Scientist: Our binder covers a largely nonpolar stretch of strands, plus a neighboring loop, on a VCBS repeat-containing protein from Rotaria.

The target sequence is: MFLTQTTYATGSYPRSVAVVDVNSDNKPDIIVANYISNTVSVLLNNGNGTFLNQTTYATGANPFSVAVVDVNSDNKPDIIVANHNSNTVGVLLRC

The starting 80-residue minibinder is: SQYYRRLLKDARMILNAAEQEPNRKKGLNLMLAAIQILKRIATEEDFKILDSWRDIYRDKGFDEQLREMRKFIKKKEAQQ

In silico complex, binder last:
Amino acid sequence: MFLTQTTYATGSYPRSVAVVDVNSDNKPDIIVANYISNTVSVLLNNGNGTFLNQTTYATGANPFSVAVVDVNSDNKPDIIVANHNSNTVGVLLRC
Amino acid sequence: SQYYRRLLKDARMILNAAEQEPNRKKGLNLMLAAIQILKRIATEEDFKILDSWRDIYRDKGFDEQLREMRKFIKKKEAQQ
């Protein structure tokens, strides 16, 4: 059984969703690839069943797939984006 | 089907970047990123490429992901 939906804005034509803790607060956050806007939205988990409004980060053209890994071994998760139509891999390092 | 082809293309882009990465730890982490996308859609060919890196990385998390991937490939073969 699910409660009535709560909605949060993203960029245009979201194509993929990842759910993972990106700010090390042990709460899963929402990451969305916005295919037409050429951005990634990050929605941080507020901890009470709600999320903060999106923060957007620029990508290459037409991001379709996202992954979250610690790419530079600093114990901070980073966002990897496949910019599908520009044939590039984007790396958004967590500071 | 076209959706899966886009996922495969994206995962293979990341895999190629990982293969070209001279820093072994960064390469491993990019391989793990590719596997997140490949999950249940990998082909036997994708598995063989990834498996060839097992002895280079020697990472328990990577080995676990390969075992999970092989399990799904076997499941798909059994459904044919």
């Amino acid at each position: 059984m699910f409660l009535t939906q709560t909605t949060y804005a993203t960029g245009s034509y979201p194509r993929s969703v990842a759910v993972v803790d990106v700010n090390s607060d042990n709460k899963p956050d929402i990451i969305v690839a916005n295919y037409i806007s050429n951005t990634v939205s990050v929605l941080l988990n507020n901890g009470n069943g709600t999320f903060l409004n999106q923060t957007t980060y620029a990508t290459g053209a037409n991001p379709f797939s996202v992954a979250v890994v610690d790419v530079n071994s600093d114990n901070k998760p980073d966002i990897i984006v496949a910019n599908h139509n520009s044939n590039t891999v984007g790396v958004l390092l967590r500071c | 089907s076209q959706y899966y082809r886009r996922l495969l293309k994206d995962a293979r882009m990341i895999l190629n970047a990982a293969e070209q990465e001279p820093n072994r730890k960064k390469g491993l982490n990019l391989m793990l990123a590719a596997i997140q996308i490949l999950k249940r859609i990998a082909t036997e060919e994708d598995f063989k490429i990834l498996d060839s890196w097992r002895d280079i990385y020697r990472d328990k998390g990577f080995d676990e992901q390969l075992r999970e991937m092989r399990k799904f490939i076997k499941k798909k073969e059994a459904q044919q």

Colleague: Its first two helices lie against that surface. Every structure and verdict on binding here comes from computation, not experiment. Each step mutates the best design so far and is compared with it.

Scientist: What does p.Lys26Tyr + p.Leu30Ile do?

Colleague: It ranks far lower. In helix 2, Leu30 rests on target Val71, which Lys26 only grazes. The variant has no reliable pose, and either the bulky ring or the changed branching could be responsible.

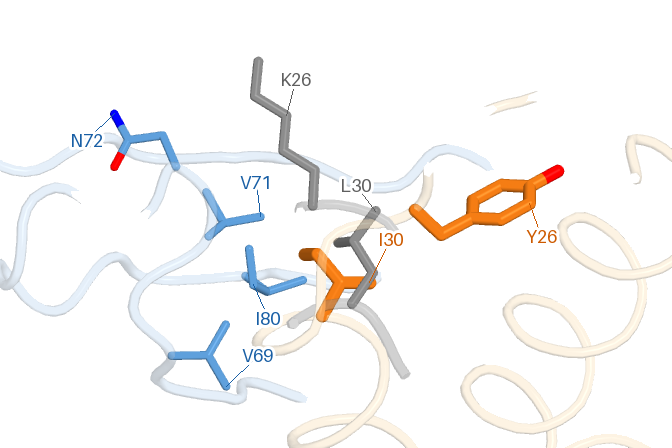
p.Lys26Tyr + p.Leu30Ile overlaid on the earlier pose near target Val71, with old side chains gray, new ones orange and target residues blue. Throughout, dashed lines are the polar contacts of just the one model drawn; the text follows the consensus of the predictions, so the two can differ.

Scientist: And p.Arg6Asn + p.Lys9Arg + p.Lys25His?

Colleague: Predicted affinity decreases sharply. Binder Arg6 lies against target Phe64 and His84, Lys9 hydrogen-bonds to Asn87 and the His84 backbone, and Lys25 touches Ser73. With all three changed, the docking becomes uncertain.

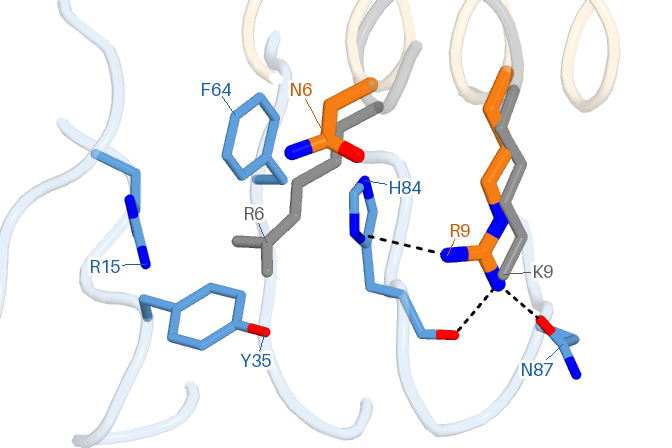
p.Arg6Asn + p.Lys9Arg near target Phe64, His84 and Asn87.

Scientist: What about p.Ala33Val?

Colleague: The calculation strongly disfavors it. Ala33 in helix 2 nestles against target Val69 and Ile80. Valine yields no dependable pose, suggesting there is little room for two more methyl groups.

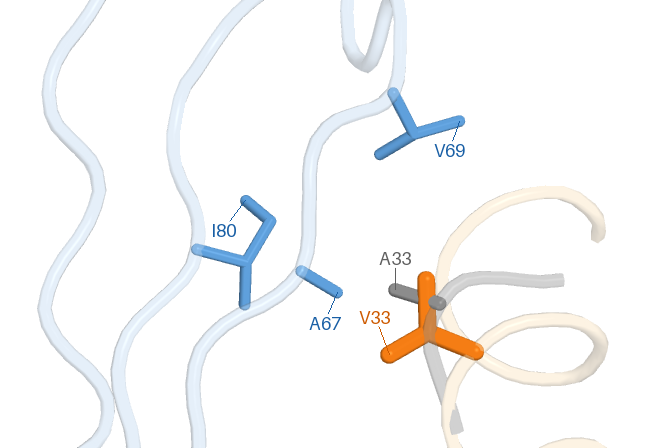
p.Ala33Val beside target Val69 and Ile80.

Scientist: How does p.Leu30Val fare?

Colleague: It is predicted to bind much more weakly, with no clear placement. Shortening the side chain may cost the contact with target Val71 in this sequence.

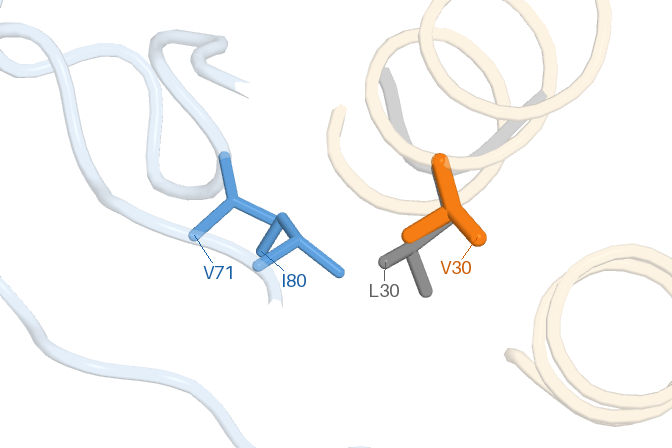
p.Leu30Val overlaid on the earlier pose near target Val71 and Ile80.

Scientist: What happens with p.Arg6Met + p.Asp10Ala?

Colleague: The pair ranks far lower and loses its defined pose. In helix 1, Asp10 hydrogen-bonds to target His84 and to both the side chain and backbone of Ser65. Alanine cannot make those bonds, a plausible cause, although position 6 changes too.

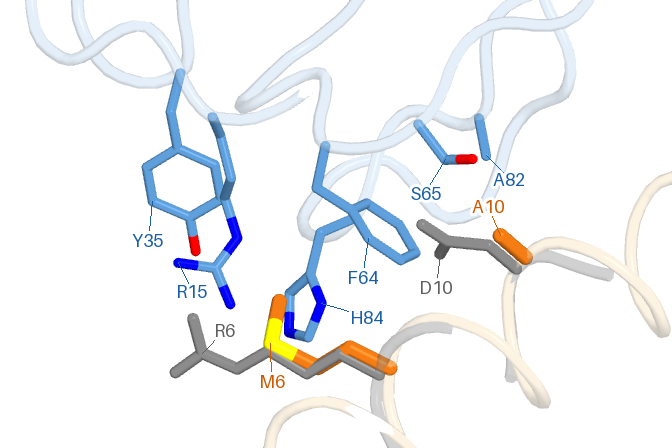
p.Arg6Met + p.Asp10Ala near target Phe64, Ser65 and His84.

Scientist: And p.Ile37Gln?

Colleague: Predicted affinity decreases steeply. Ile37 in helix 2 sits against target Ser65. Glutamine leaves the complex ill-defined, perhaps because a flexible polar chain fills that space poorly.

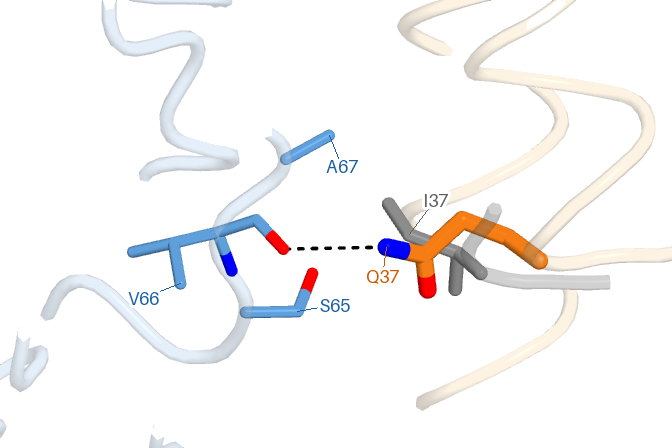
p.Ile37Gln beside target Ser65.

Scientist: What about its neighbor, p.Gln36Ala?

Colleague: That is heavily disfavored by the calculation. Gln36 touches target Ala67 and hydrogen-bonds to the Val68 backbone. Alanine has neither the reach nor the amide, which probably explains why no convincing pose emerges.

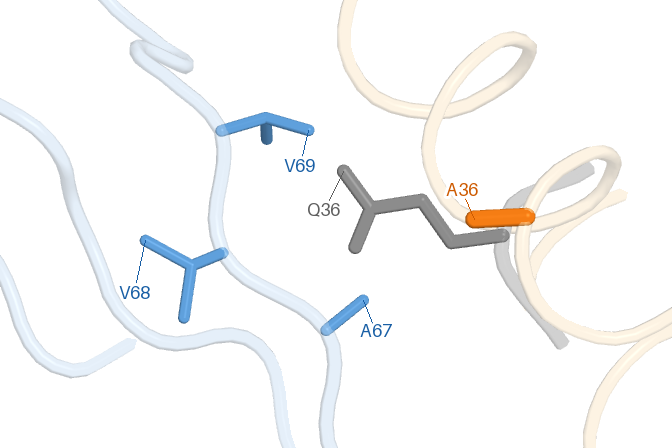
p.Gln36Ala overlaid on the earlier pose near target Ala67 and Val68.

Scientist: What does p.Arg6Tyr give?

Colleague: It ranks higher and becomes the best design so far. Arg6 sits near another positive charge, target Arg15. Tyrosine removes that pairing, keeps the Phe64 and His84 contacts and adds Tyr35, while binder Met13 gains Ala82. Less repulsion and more packing could both contribute.

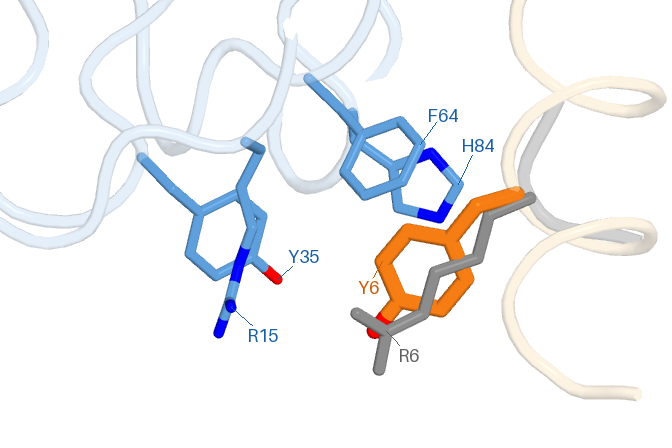
p.Arg6Tyr among target Arg15, Tyr35, Phe64 and His84.

Scientist: From there, p.Tyr6Arg + p.Met13Phe + p.Lys26Phe?

Colleague: Much weaker binding is predicted, without a trustworthy pose. The positive charge returns, and rigid rings replace flexible chains at Met13, against target Ala82, Asn87 and Thr88, and Lys26, against Val71. Crowding may compound the repulsion.

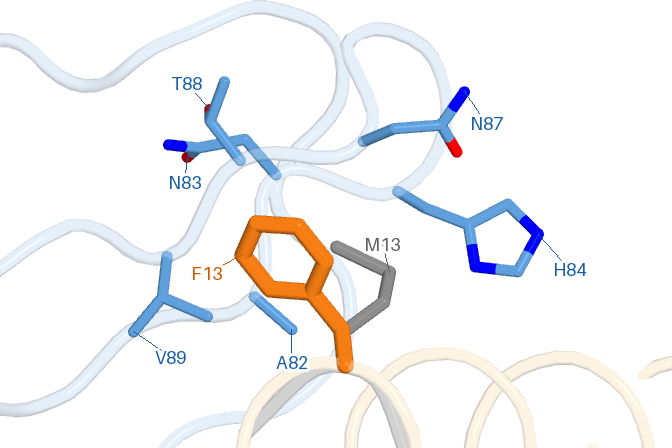
p.Met13Phe overlaid on the earlier pose near target Ala82, Asn87 and Thr88.

Scientist: And p.Tyr3Phe + p.Ile14Met + p.Leu30Phe?

Colleague: That ranks far lower. Binder Tyr3 meets target Phe64, Ile14 meets Ile80 and Val89, and Leu30 meets Val71. The replacements are all hydrophobic, yet the docking is unreliable, so shape probably matters.

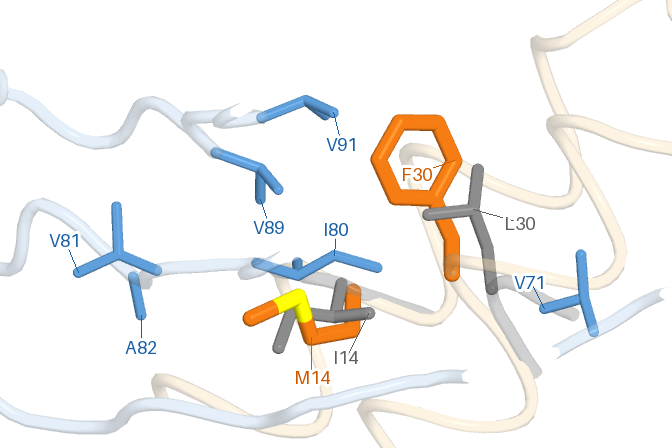
p.Ile14Met + p.Leu30Phe near target Val71, Ile80 and Val89.

Scientist: How about p.Lys9Leu + p.Lys25Asn?

Colleague: Predicted affinity decreases greatly, and no firm pose remains. Leucine cannot replace Lys9's hydrogen bonds to target His84 and Asn87. Lys25 now only brushes Ser73, making position 9 the likelier cause.

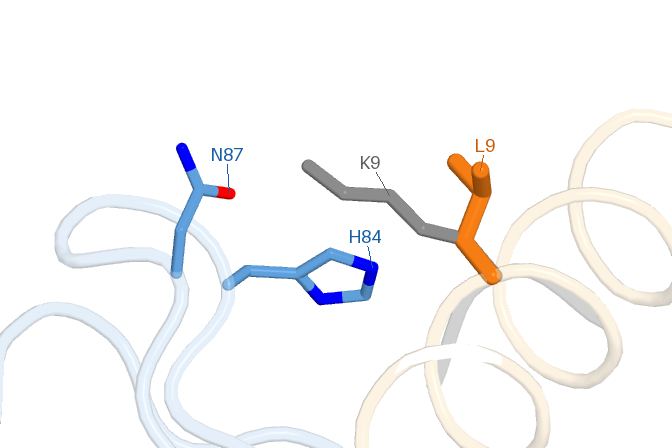
p.Lys9Leu beside target His84 and Asn87.

Scientist: What of p.Leu7Arg + p.Ala17Gly + p.Asn29Gly?

Colleague: The calculation strongly disfavors it and cannot settle the complex. Leu7 covers target Phe64, Ala17 skims Val89, and Asn29 hydrogen-bonds to the backbone of loop residues Asp70 and Val71. A charge on a nonpolar contact, lost bonds and helix-loosening glycines are all suspects.

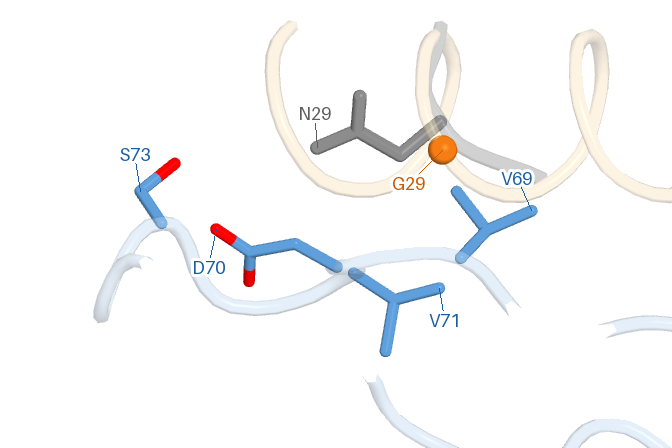
p.Asn29Gly near target Asp70, Val71 and Ser73.

Scientist: And p.Leu30Val, now with Tyr6 present?

Colleague: It again ranks far lower. Replacing the leucine against target Val71 still leaves the pose uncertain, so Tyr6 does not compensate.

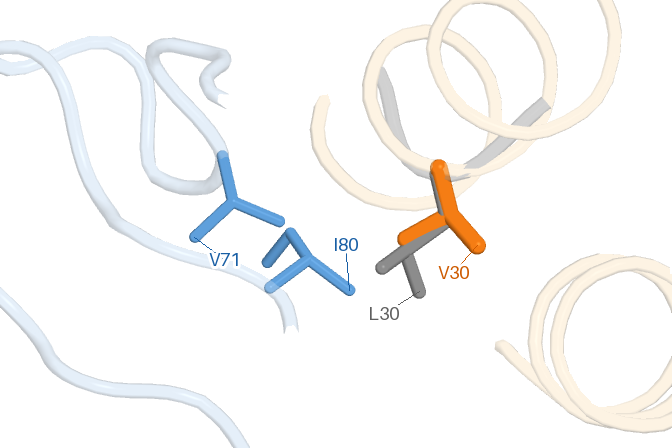
p.Leu30Val overlaid on the earlier pose beside target Val71 and Ile80.

Scientist: What about p.Met13Leu + p.Ser52Ile?

Colleague: This is predicted to bind more tightly, and both mutations carry forward. Leu13 keeps only target Asn87 of methionine's partners, and position 52 in helix 3 makes no lasting contact before or after. Elsewhere, binder Asn29 gains a hydrogen bond to Ser73, Lys26 shifts from Val71 to Asn72, and Leu30 gains Ile80 as Ile14 loses it. The binder may seat better, but neither mutation can be credited alone.

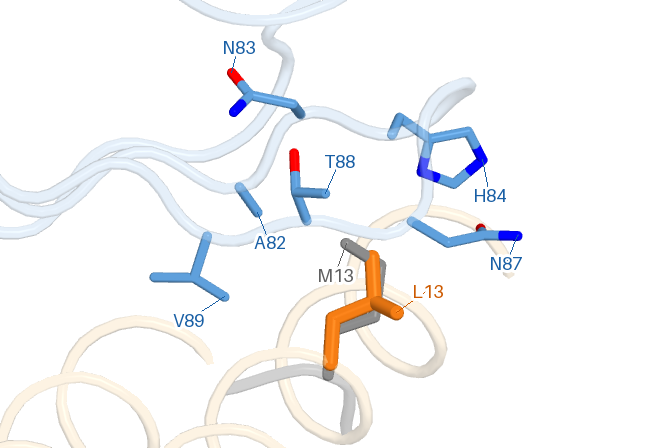
p.Met13Leu near target Ala82, Asn87 and Thr88.

Scientist: Then p.Leu30Arg + p.Ile37Ser?

Colleague: Predicted affinity decreases drastically, with no credible docking. Arginine brings charge where Leu30 meets target Val71 and Ile80, and serine removes much of Ile37's bulk against Ser65. Either could undermine helix 2's packing.

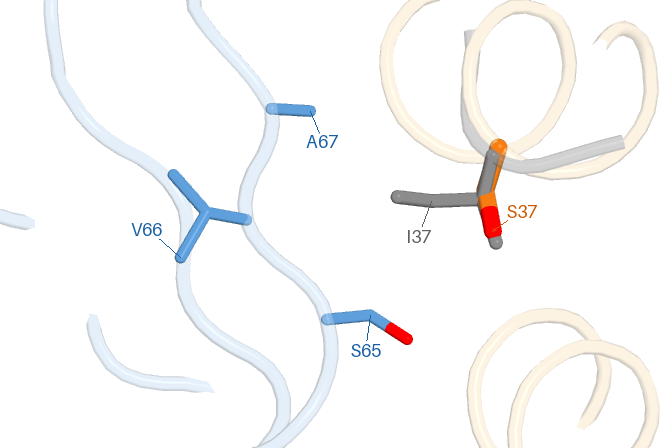
p.Ile37Ser overlaid on the earlier pose near target Ser65.

Scientist: And p.Lys25Arg + p.Arg40Leu?

Colleague: It ranks lower. Arg25 contacts target Ser73 more fully, but Leu40 gives up Arg40's hydrogen bond to the Val66 backbone and finds no stable partner. Binder Lys26 also returns to Val71, and Ile80 passes from binder Leu30 back to Ile14. The lost bond or that reshuffling may outweigh the gain.

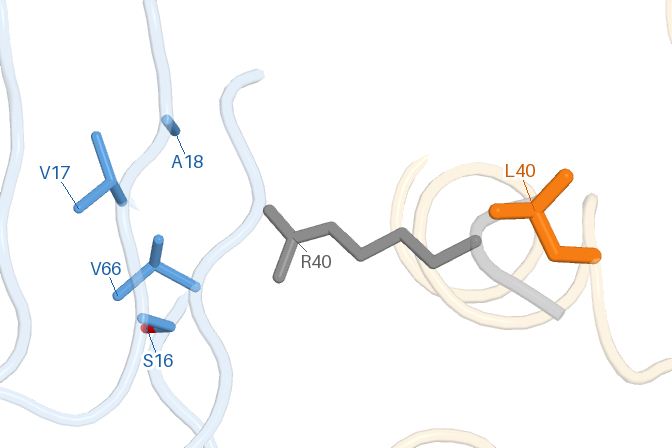
p.Arg40Leu near target Val66.

Scientist: What does p.Tyr6Ile + p.Leu30Val + p.Lys75Glu do?

Colleague: The calculation favors it, making it the best design so far. Ile6 keeps target Phe64 and His84 but loses Tyr35, Val30 keeps Val71 and Ile80, and position 75 in helix 4 stays out of steady contact. Binder Ile14 trades Val89 for Ile80. These contacts don't explain the gain. Val30 ranked far lower twice alone, so its effect apparently depends on the surrounding sequence.

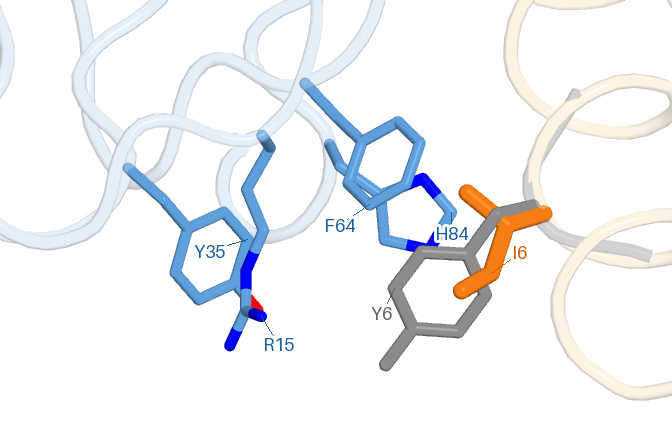
p.Tyr6Ile near target Tyr35, Phe64 and His84.

Scientist: How about p.Leu13Val + p.Val30Glu?

Colleague: It is predicted to bind far more weakly, and its placement is unclear. Valine may fall short of target Asn87, while glutamate would put a charge against nonpolar Val71 and Ile80.

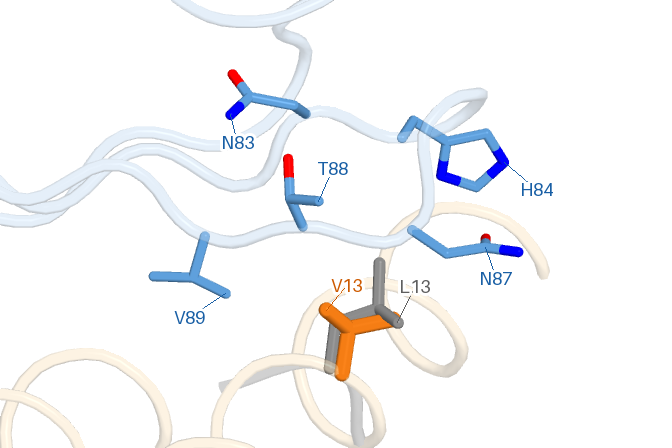
p.Leu13Val overlaid on the earlier pose near target Asn87.

Scientist: And p.Asp63Glu?

Colleague: It ranks far lower, with no reliable pose. Asp63 in helix 4 has no consistent target contact, so the interface offers no explanation.

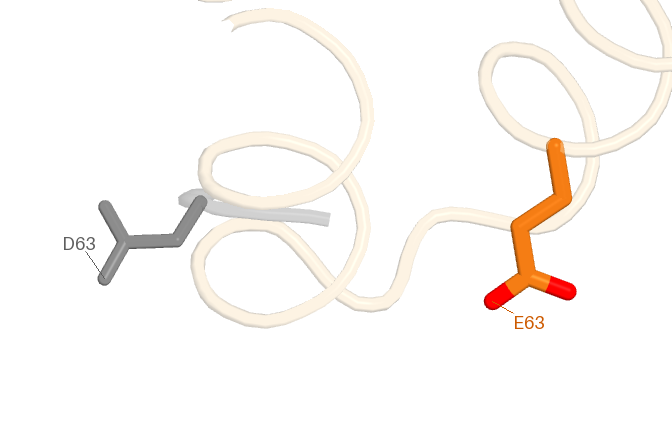
p.Asp63Glu overlaid on the earlier pose, with no target residue close enough to draw.

Scientist: Which design is best overall?

Colleague: The one carrying p.Arg6Ile + p.Met13Leu + p.Leu30Val + p.Ser52Ile + p.Lys75Glu. It ranks far higher than the start and has a confidently predicted interface.

Its sequence is: SQYYRILLKDARLILNAAEQEPNRKKGLNVMLAAIQILKRIATEEDFKILDIWRDIYRDKGFDEQLREMRKFIKEKEAQQ

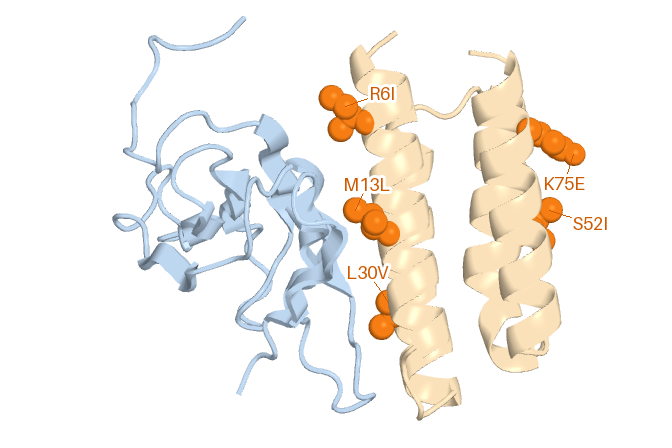
The final complex, with the target pale blue, the binder pale orange and side chains differing from the start as orange spheres.

Scientist: So what does this target want from a binder?

Colleague: The predictions favor nonpolar packing held in place by hydrogen bonds. Binder Tyr3, Leu7 and an uncharged tyrosine or isoleucine at position 6 cover target Phe64. Ile14, Ala33 and, depending on context, leucine or valine at position 30 meet the Val69, Val71 and Ile80 patch. Leu13 rests on target Asn87, and Ile37 on Ser65.

On the polar side, they favor keeping binder Lys9 and Asp10 for the target's His84, Asn87 and Ser65, and the amides of binder Asn29 and Gln36 for exposed backbone. The clearest single-mutation evidence supports a small Ala33, a hydrogen-bonding Gln36, a hydrophobic Ile37 and replacing the positive charge near target Arg15. Mutations tested only in groups suggest, less firmly, avoiding charges at binder positions 7 and 30, aromatic rings at 13, 26 and 30, and glycines in the contacting helices.